Side-chain recognition between a minibinder and an ArsR-type protein

A binder for this site had to cover a largely nonpolar, helical surface while accommodating the arginines at its margins. The target was an HTH ArsR-type domain-containing protein from Alphaproteobacteria, and the binder was a 93-residue minibinder. All structures, gains, losses and neutral effects described here were computed, not measured.

Target sequence: MDQKAALDAFAALAHPTRLAVFRFLVREVPNGVPALAISEALDARPSTMSGHLSVMKSAGLVSTTRNHREILYAAHLPAISALVGFLLSDCCGGQIDRCQDILALLDCEC

Starting binder sequence: SFEELFKKIDGTELEPAKEFLKDVIEELDDDDEGESLKKVMRKFIKVLDKEGKAAEKAGTEEAREELEAMTLVIVAFVKITVLKYLKKKAKNQ

Backbone model:
């Protein structure tokens, strides 16, 4: 993930509702959640939730799968790993090998 | 215990997140993987210190919201990696 994409992803999270949605989805890992269930859990209108989920998907923060007639939303774990790698690149002094241990901890596609 | 630590953290406030990371360091074992995770937790504390000072200096609502997003991403990462560590450790016993 390049710097602009990482900044765009953080900008998408810098919204109270989208932060709450992301926190909820992280709690549900590895399971996906339908949009209506997210709306009910956060006491939010489904119409505004659809807009927030669209913004988050475009930013790469959530992924979707189809289960029968439902779309399930889940936190996009590769994006979390990439954002952490971006945050830590300055701390590692530009030496990527020092940070590869933590990126490997999230490299499970299970 | 990790269950209690994970329940208490809401993931958006800087100082509670730093406390959470310090508590995680104290709860991790001294094995090789635990020590590697402690190093990562200490790096996260440094990142949060740096970004917290930058956000305070900027003083904008946008900077504050970006700090909250960074804090949440760090807390989420720590929860996932510690849970994987504990699961792997239980499986190897």
């Amino acid at each position: 993930m390049d710097q602009k994409a990482a900044l765009d992803a953080f900008a998408a999270l810098a919204h109270p509702t989208r932060l709450a949605v992301f926190r909820f989805l992280v709690r549900e890992v590895p399971n996906g959640v339908p949009a209506l269930a997210i709306s009910e859990a956060l006491d939010a209108r489904p119409s505004t939730m659809s807009g927030h989920l669209s913004v988050m998907k475009s930013a790469g923060l959530v992924s979707t799968t189809r289960n029968h007639r439902e779309i399930l939303y889940a936190a996009h774990l590769p994006a979390i790993s990439a954002l952490v790698g971006f945050l830590l690149s300055d701390c590692c002094g530009g030496q990527i090998d020092r940070c590869q241990d933590i990126l490997a901890l999230l490299d499970c596609e299970c | 215990s990790f269950e209690e630590l994970f329940k208490k953290i809401d993931g958006t406030e800087l100082e509670p997140a730093k406390e959470f990371l310090k508590d995680v360091i104290e709860e991790l074992d001294d094995d090789d993987e635990g020590e590697s995770l402690k190093k990562v937790m200490r790096k996260f504390i440094k990142v949060l210190d740096k970004e917290g000072k930058a956000a305070e200096k900027a003083g904008t609502e946008e900077a504050r919201e970006e700090l909250e997003a960074m804090t949440l991403v760090i807390v989420a990462f720590v929860k996932i990696t510690v849970l994987k560590y504990l699961k792997k450790k239980a499986k190897n016993q």

The binder initially engaged the target mainly through helices 3 and 4, with salt bridges from its Asp10 and Lys50 to target Arg23 and Asp90, respectively. Each step introduced mutations into the template, the best binder up to that point, and was judged against it.

Step 1. The mutation p.Lys43Arg, in helix 3, left the ranking essentially unchanged. Lysine had grazed target Leu88, Cys91, Cys92 and Arg98, whereas arginine brushed Asp101 and Ile102. Contacts elsewhere were both gained and lost. One loosely engaged cation apparently served as well as another, and the template was retained.

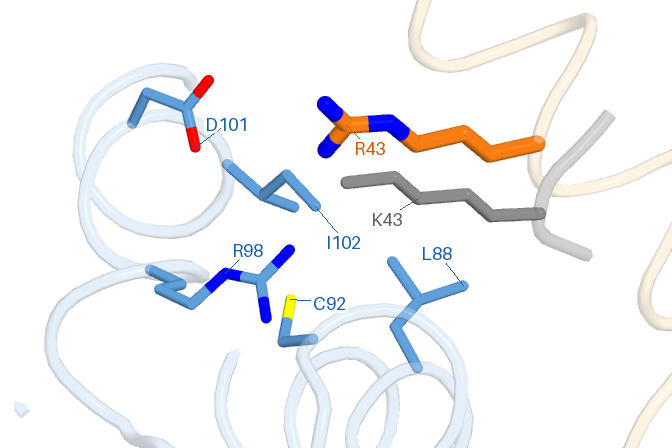
The p.Lys43Arg site, with the old side chain gray, the new one orange, and target Leu88, Cys92, Arg98, Asp101 and Ile102 blue. Dashes in these pictures mark polar contacts in a single prediction; a bond that most other predictions lack is treated as absent in the text.

Step 2. Combining p.Asp10Arg, in a loop, with p.Phe77Ile, in helix 4, had a negative predicted effect. Asp10 had paired with target Arg23, and Phe77 had rested against target Ile80, Val84, Ile102 and Leu106. The variant could not be placed reliably, so charge repulsion and loss of aromatic bulk remained only possible explanations.

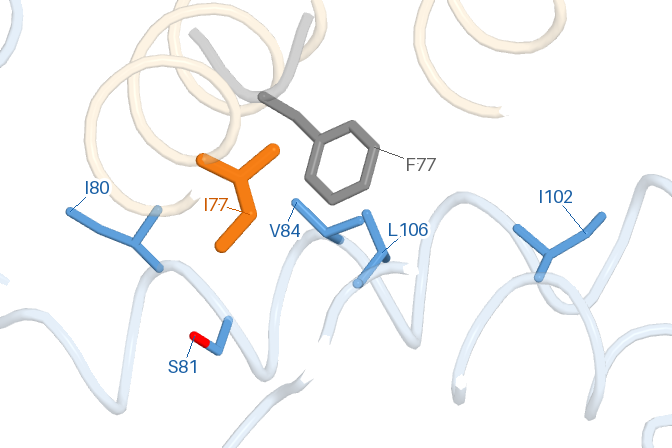
The p.Phe77Ile site with target Ile80, Ser81, Val84, Ile102 and Leu106.

Step 3. A variant carrying p.Lys43Ser, p.Val73Trp and p.Ile80Asp ranked lower. In helix 4, Val73 had met target Phe10 and Leu83, while binder Ile80 had met target Leu77 and Leu106. No dependable arrangement emerged. A bulky indole may have crowded the first patch, or a carboxylate may have been costly to bury in the second.

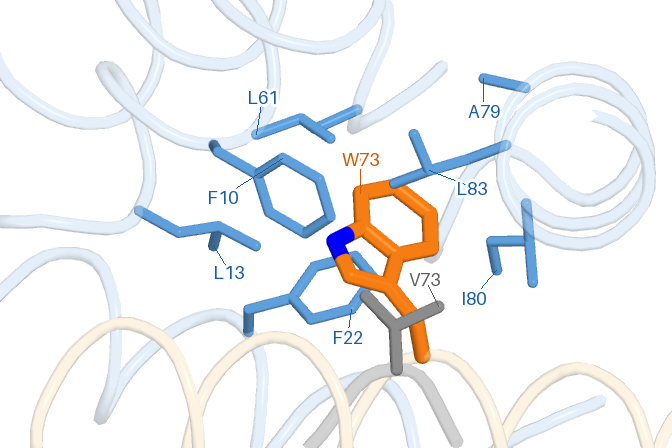
The p.Val73Trp site among target residues including Phe10, Leu13, Phe22 and Leu83.

Step 4. With p.Phe44Tyr, p.Val73Ile and p.Thr81Tyr, predicted affinity fell. All three original residues had faced nonpolar target groups: Phe44 lay on Val84 and Leu88, Val73 on Phe10 and Leu83, and Thr81 on Leu105. Each replacement was larger, suggesting overfilling, although the new binding geometry was too uncertain to confirm it.

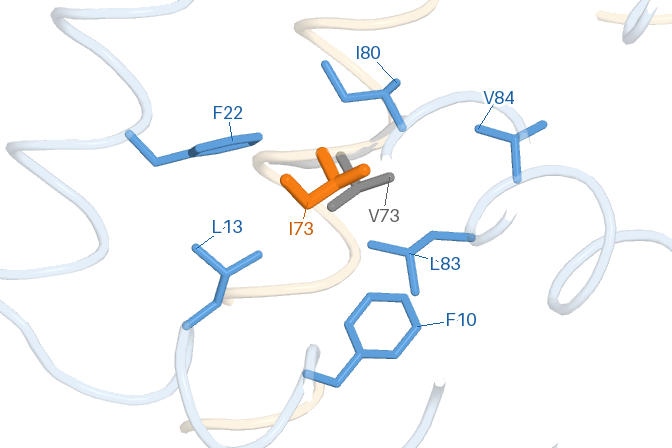
The p.Val73Ile site, superimposed on the template's pose, with target Phe10, Leu13, Phe22 and Leu83.

Step 5. On its own, p.Lys39Phe was expected to enhance affinity greatly. Lys39, in helix 3, had made no persistent contact, whereas phenylalanine settled against target Gln95, Arg98 and Cys99. Neighbouring binder Val40 also reached target Cys99. The ring probably buried surface against the cysteine sulfur and the methylene groups of glutamine and arginine, which offer nonpolar contact despite their polar tips. This variant became the template.

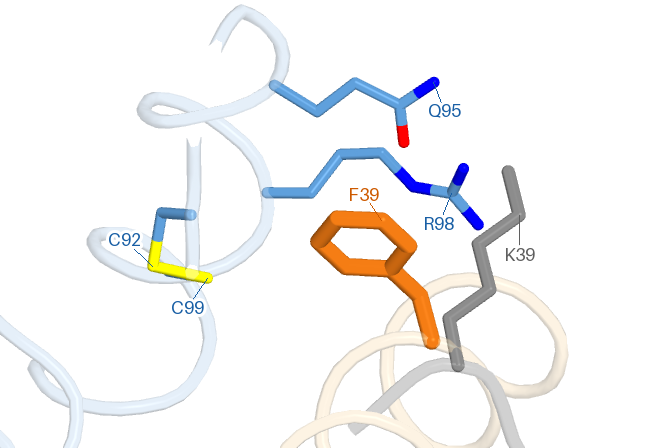
The p.Lys39Phe site with target Cys92, Gln95, Arg98 and Cys99.

Step 6. The pair p.Val40Arg and p.Lys84His ranked far lower. Val40 had fitted against target Cys99 and Ile102, and Lys84, in helix 4, against target Leu106. The new complex was poorly defined. Forcing a long, charged side chain into a compact nonpolar site was a plausible cause, but the histidine's share could not be separated.

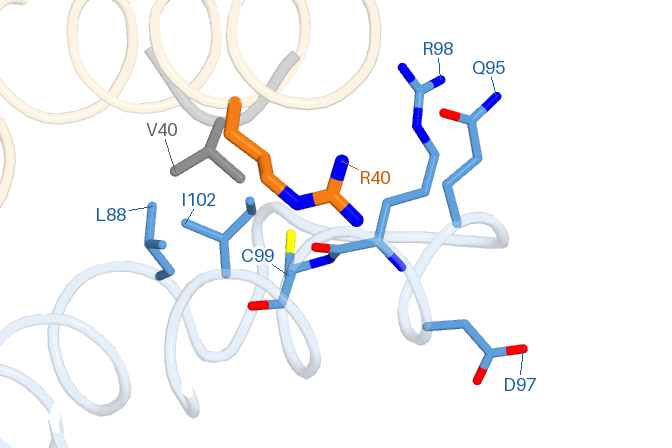
The p.Val40Arg site, overlaid on the template's pose, with target Leu88, Arg98, Cys99 and Ile102.

Step 7. For p.Phe39Lys with p.Ala90Lys, the predicted effect was strongly negative. Restoring lysine removed the ring's contacts with target Gln95, Arg98 and Cys99. The binder shifted, and its Ser36, Val40 and Met70 parted from target Ile102, Cys99 and Phe10, respectively. Position 90 had no lasting target contact in either form, so the reversal of step 5 was the likelier cause.

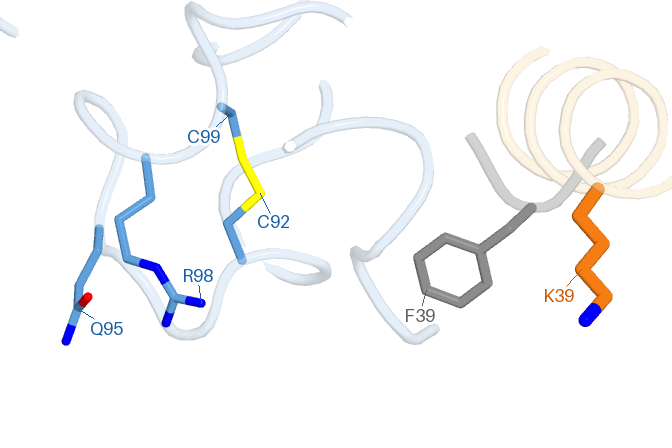
The p.Phe39Lys site with target Cys92, Gln95, Arg98 and Cys99.

Step 8. Introducing p.Glu68Phe and p.Lys84His into helix 4 was expected to reduce affinity sharply. Glu68 had only skimmed target Leu19, while Lys84 had lain along target Leu106. No trustworthy pose was obtained. Histidine had also featured in step 6, hinting that lysine's long, flexible chain mattered, but that mutation was never examined alone.

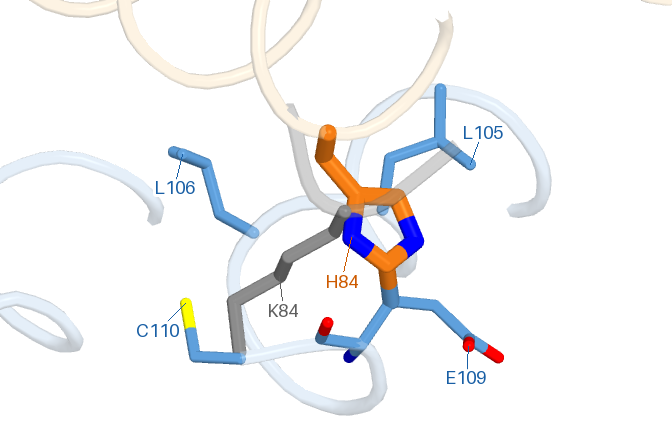
The p.Lys84His site with target Leu105, Leu106, Glu109 and Cys110.

Step 9. After p.Asp10Asn, p.Val40Lys and p.Glu66Ile, predicted affinity fell steeply. Neutral Asn10 lost the salt bridge to target Arg23. Lys40 gave up valine's contacts with target Cys99 and Ile102 and merely grazed Leu106 and Cys108, while Ile66 lacked even glutamate's faint contact with target Ala14. The binder moved, loosening other helix 3 contacts, perhaps because of the lost ion pair or the charge at position 40.

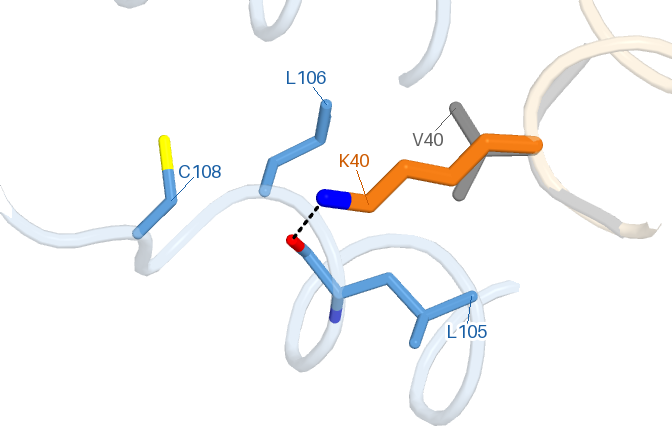
The p.Val40Lys site, with the old binder overlaid on the new pose, beside target Leu105, Leu106 and Cys108.

Step 10. Together, p.Phe39Glu and p.Phe44Tyr ranked far below the template. The first replaced the ring lying on target Gln95, Arg98 and Cys99, and the second added a hydroxyl to the ring facing target Val84 and Leu88. The resulting contacts were unresolved, but both mutations brought polarity to positions that seemed to favor hydrocarbon.

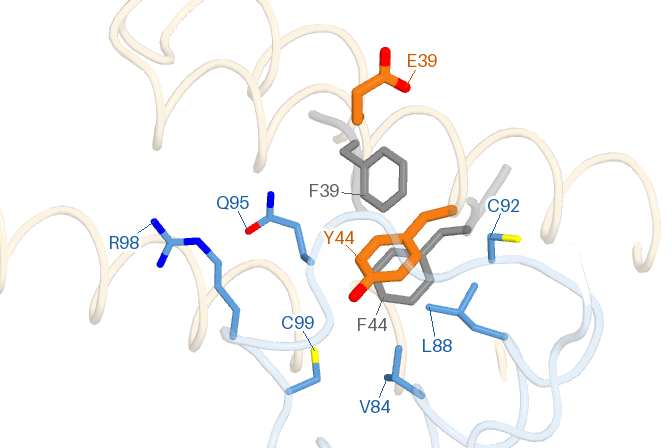
The p.Phe44Tyr and p.Phe39Glu sites with target Val84, Leu88, Gln95, Arg98 and Cys99.

Step 11. The predicted effect of p.Leu72Asp with p.Val73Met was strongly negative. Leu72 had spanned target Leu19, Phe22 and Arg23, next to the contact of Val73 with target Phe10 and Leu83. The variant found no convincing placement. Stripping water from aspartate may have cost more than the nearby arginine could repay, or methionine may have been too long.

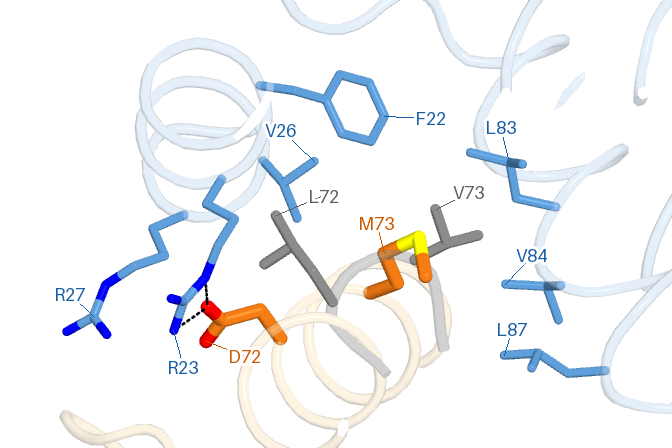
The p.Val73Met and p.Leu72Asp sites with target Phe22, Arg23, Val26, Leu83 and Leu87.

Step 12. Pairing p.Ser36Leu with p.Phe39Ile in helix 3 was expected to reduce affinity greatly. Ser36 had touched target Ile102, near the patch covered by binder Phe39. Although the new geometry was uncertain, branched isoleucine may have been a poor substitute for a flat ring. A penalty from leucine could not be excluded.

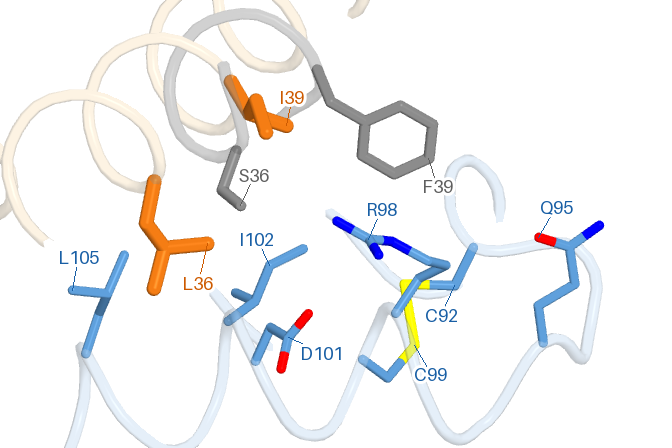
The p.Ser36Leu and p.Phe39Ile sites with target Gln95, Arg98, Cys99 and Ile102.

Step 13. The variant with p.Ser36Gln and p.Phe39Pro ranked much lower. Gln36 traded serine's contact with target Ile102 for a glancing one with Leu105, and Pro39 kept none of the ring's contacts. Binder Leu37, Val40 and Lys43 lost their packing against target Ile102, Cys99 and Cys91, respectively. Proline, which lacks a backbone amide hydrogen, may also have disturbed helix 3.

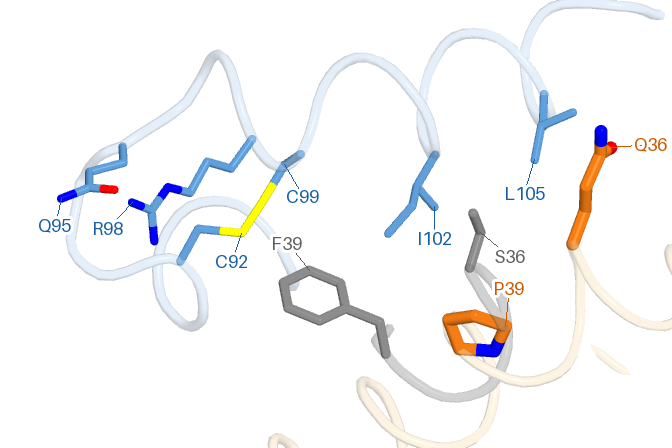
The p.Phe39Pro and p.Ser36Gln sites with target Gln95, Arg98, Cys99, Ile102 and Leu105.

Step 14. With p.Phe44Leu and p.Glu66Ile, predicted affinity rose sharply. Leu44 preserved the contacts with target Val84 and Leu88. In helix 4, Ile66 packed against target Phe10 and Ala14, where glutamate had scarcely reached Ala14. Added nonpolar burial, an easier fit for leucine, or both could have accounted for the gain. The same isoleucine had appeared in step 9, where its companion mutations may have masked any benefit. Both mutations entered the template.

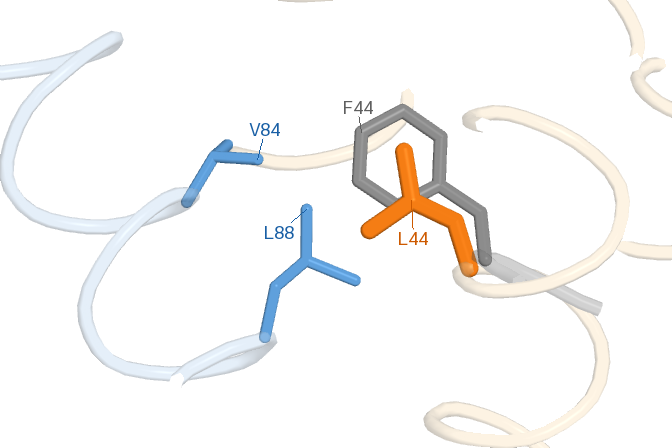
The p.Phe44Leu site with target Val84 and Leu88.

Step 15. The combination of p.Lys43Asn and p.Leu83Gln had a neutral predicted effect. Asparagine touched target Cys91 as lysine had, and binder position 83, in helix 4, made no sustained target contact before or after. The interface appeared indifferent to the pair, and the template stood.

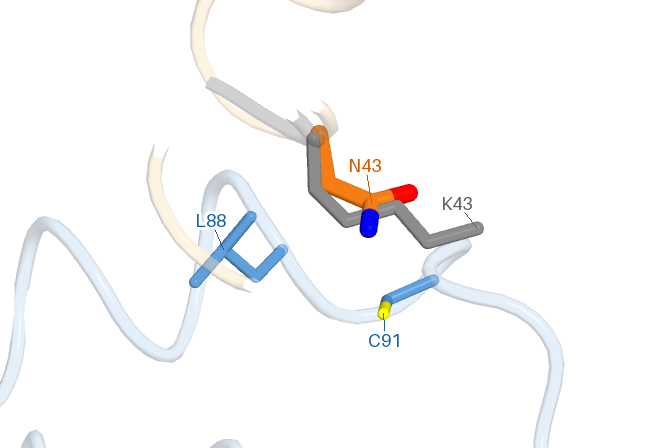
The p.Lys43Asn site with target Leu88 and Cys91.

Step 16. A variant combining p.Lys43Asn, p.Glu65Lys and p.Ile80Leu ranked higher. Positions 43 and 65 kept their respective contacts with target Cys91 and Ala14. Leu80 retained target Leu106 but exchanged Leu77 for Val26 and Val29. Moving the side-chain branch outward may have improved the fit, although the charge reversal at position 65 could also have contributed. All three mutations were carried forward.

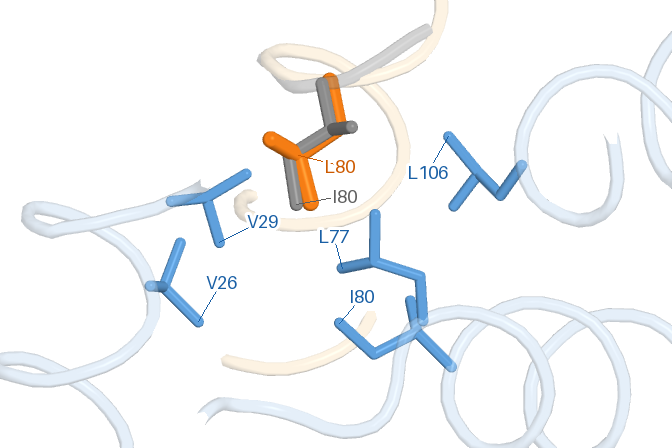
The p.Ile80Leu site with target Val26, Val29, Leu77, Ile80 and Leu106.

Step 17. Adding p.Ser36Gln and p.Leu72Asn left predicted affinity about the same. Gln36 stayed on target Ile102 but lost serine's hydrogen bond to Arg98. Asn72 kept target Leu19 and Arg23, relinquished Phe22, and formed a hydrogen bond to Arg23. Binder Val73 and Ala76 took up contact with target Phe22, and binder Glu68 replaced Thr12 against target Leu19. These exchanges seemed to cancel, and neither mutation was adopted.

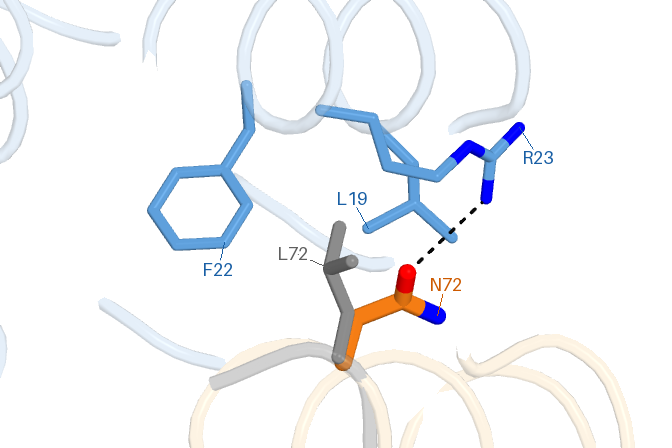
The p.Leu72Asn site with target Leu19, Phe22 and Arg23.

The best design overall was the template from step 16, which ranked far higher than the start. It carried p.Lys39Phe, p.Lys43Asn, p.Phe44Leu, p.Glu65Lys, p.Glu66Ile and p.Ile80Leu, and its interface was predicted with confidence.

Final binder sequence: SFEELFKKIDGTELEPAKEFLKDVIEELDDDDEGESLKFVMRNLIKVLDKEGKAAEKAGTEEARKILEAMTLVIVAFVKLTVLKYLKKKAKNQ

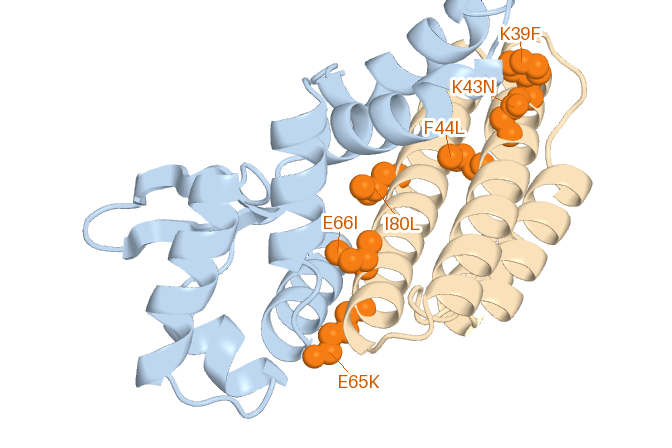
The final complex, with the target pale blue, the binder pale orange and side chains differing from the start as orange spheres.

The predictions favored a broad nonpolar face across two binder helices. On helix 3, the clearest preference was for phenylalanine at position 39, against target Cys92, Gln95, Arg98 and Cys99. Beside it, compact Val40 met target Cys99 and Ile102, and Leu44 covered target Val84 and Leu88. On helix 4, Ile66, Met70 and Val73 gathered around target Phe10, aromatic Phe77 bridged the target's Val84 and Ile102 regions, and Leu80 reached target Val26, Val29 and Leu106. Apart from Phe39, these preferences rested on grouped mutations or on contacts alone.

Polar residues were tolerated at binder positions 36 and 43, as was a neutral amide at 72. Lower-ranked combinations suggested avoiding charge at 40, aspartate at 72 or 80, larger side chains at 73, tyrosine at 44, histidine at 84, and loss of the Asp10 salt bridge. The predictions favored keeping the rings at 39 and 77, with aliphatic side chains of fitting size around them.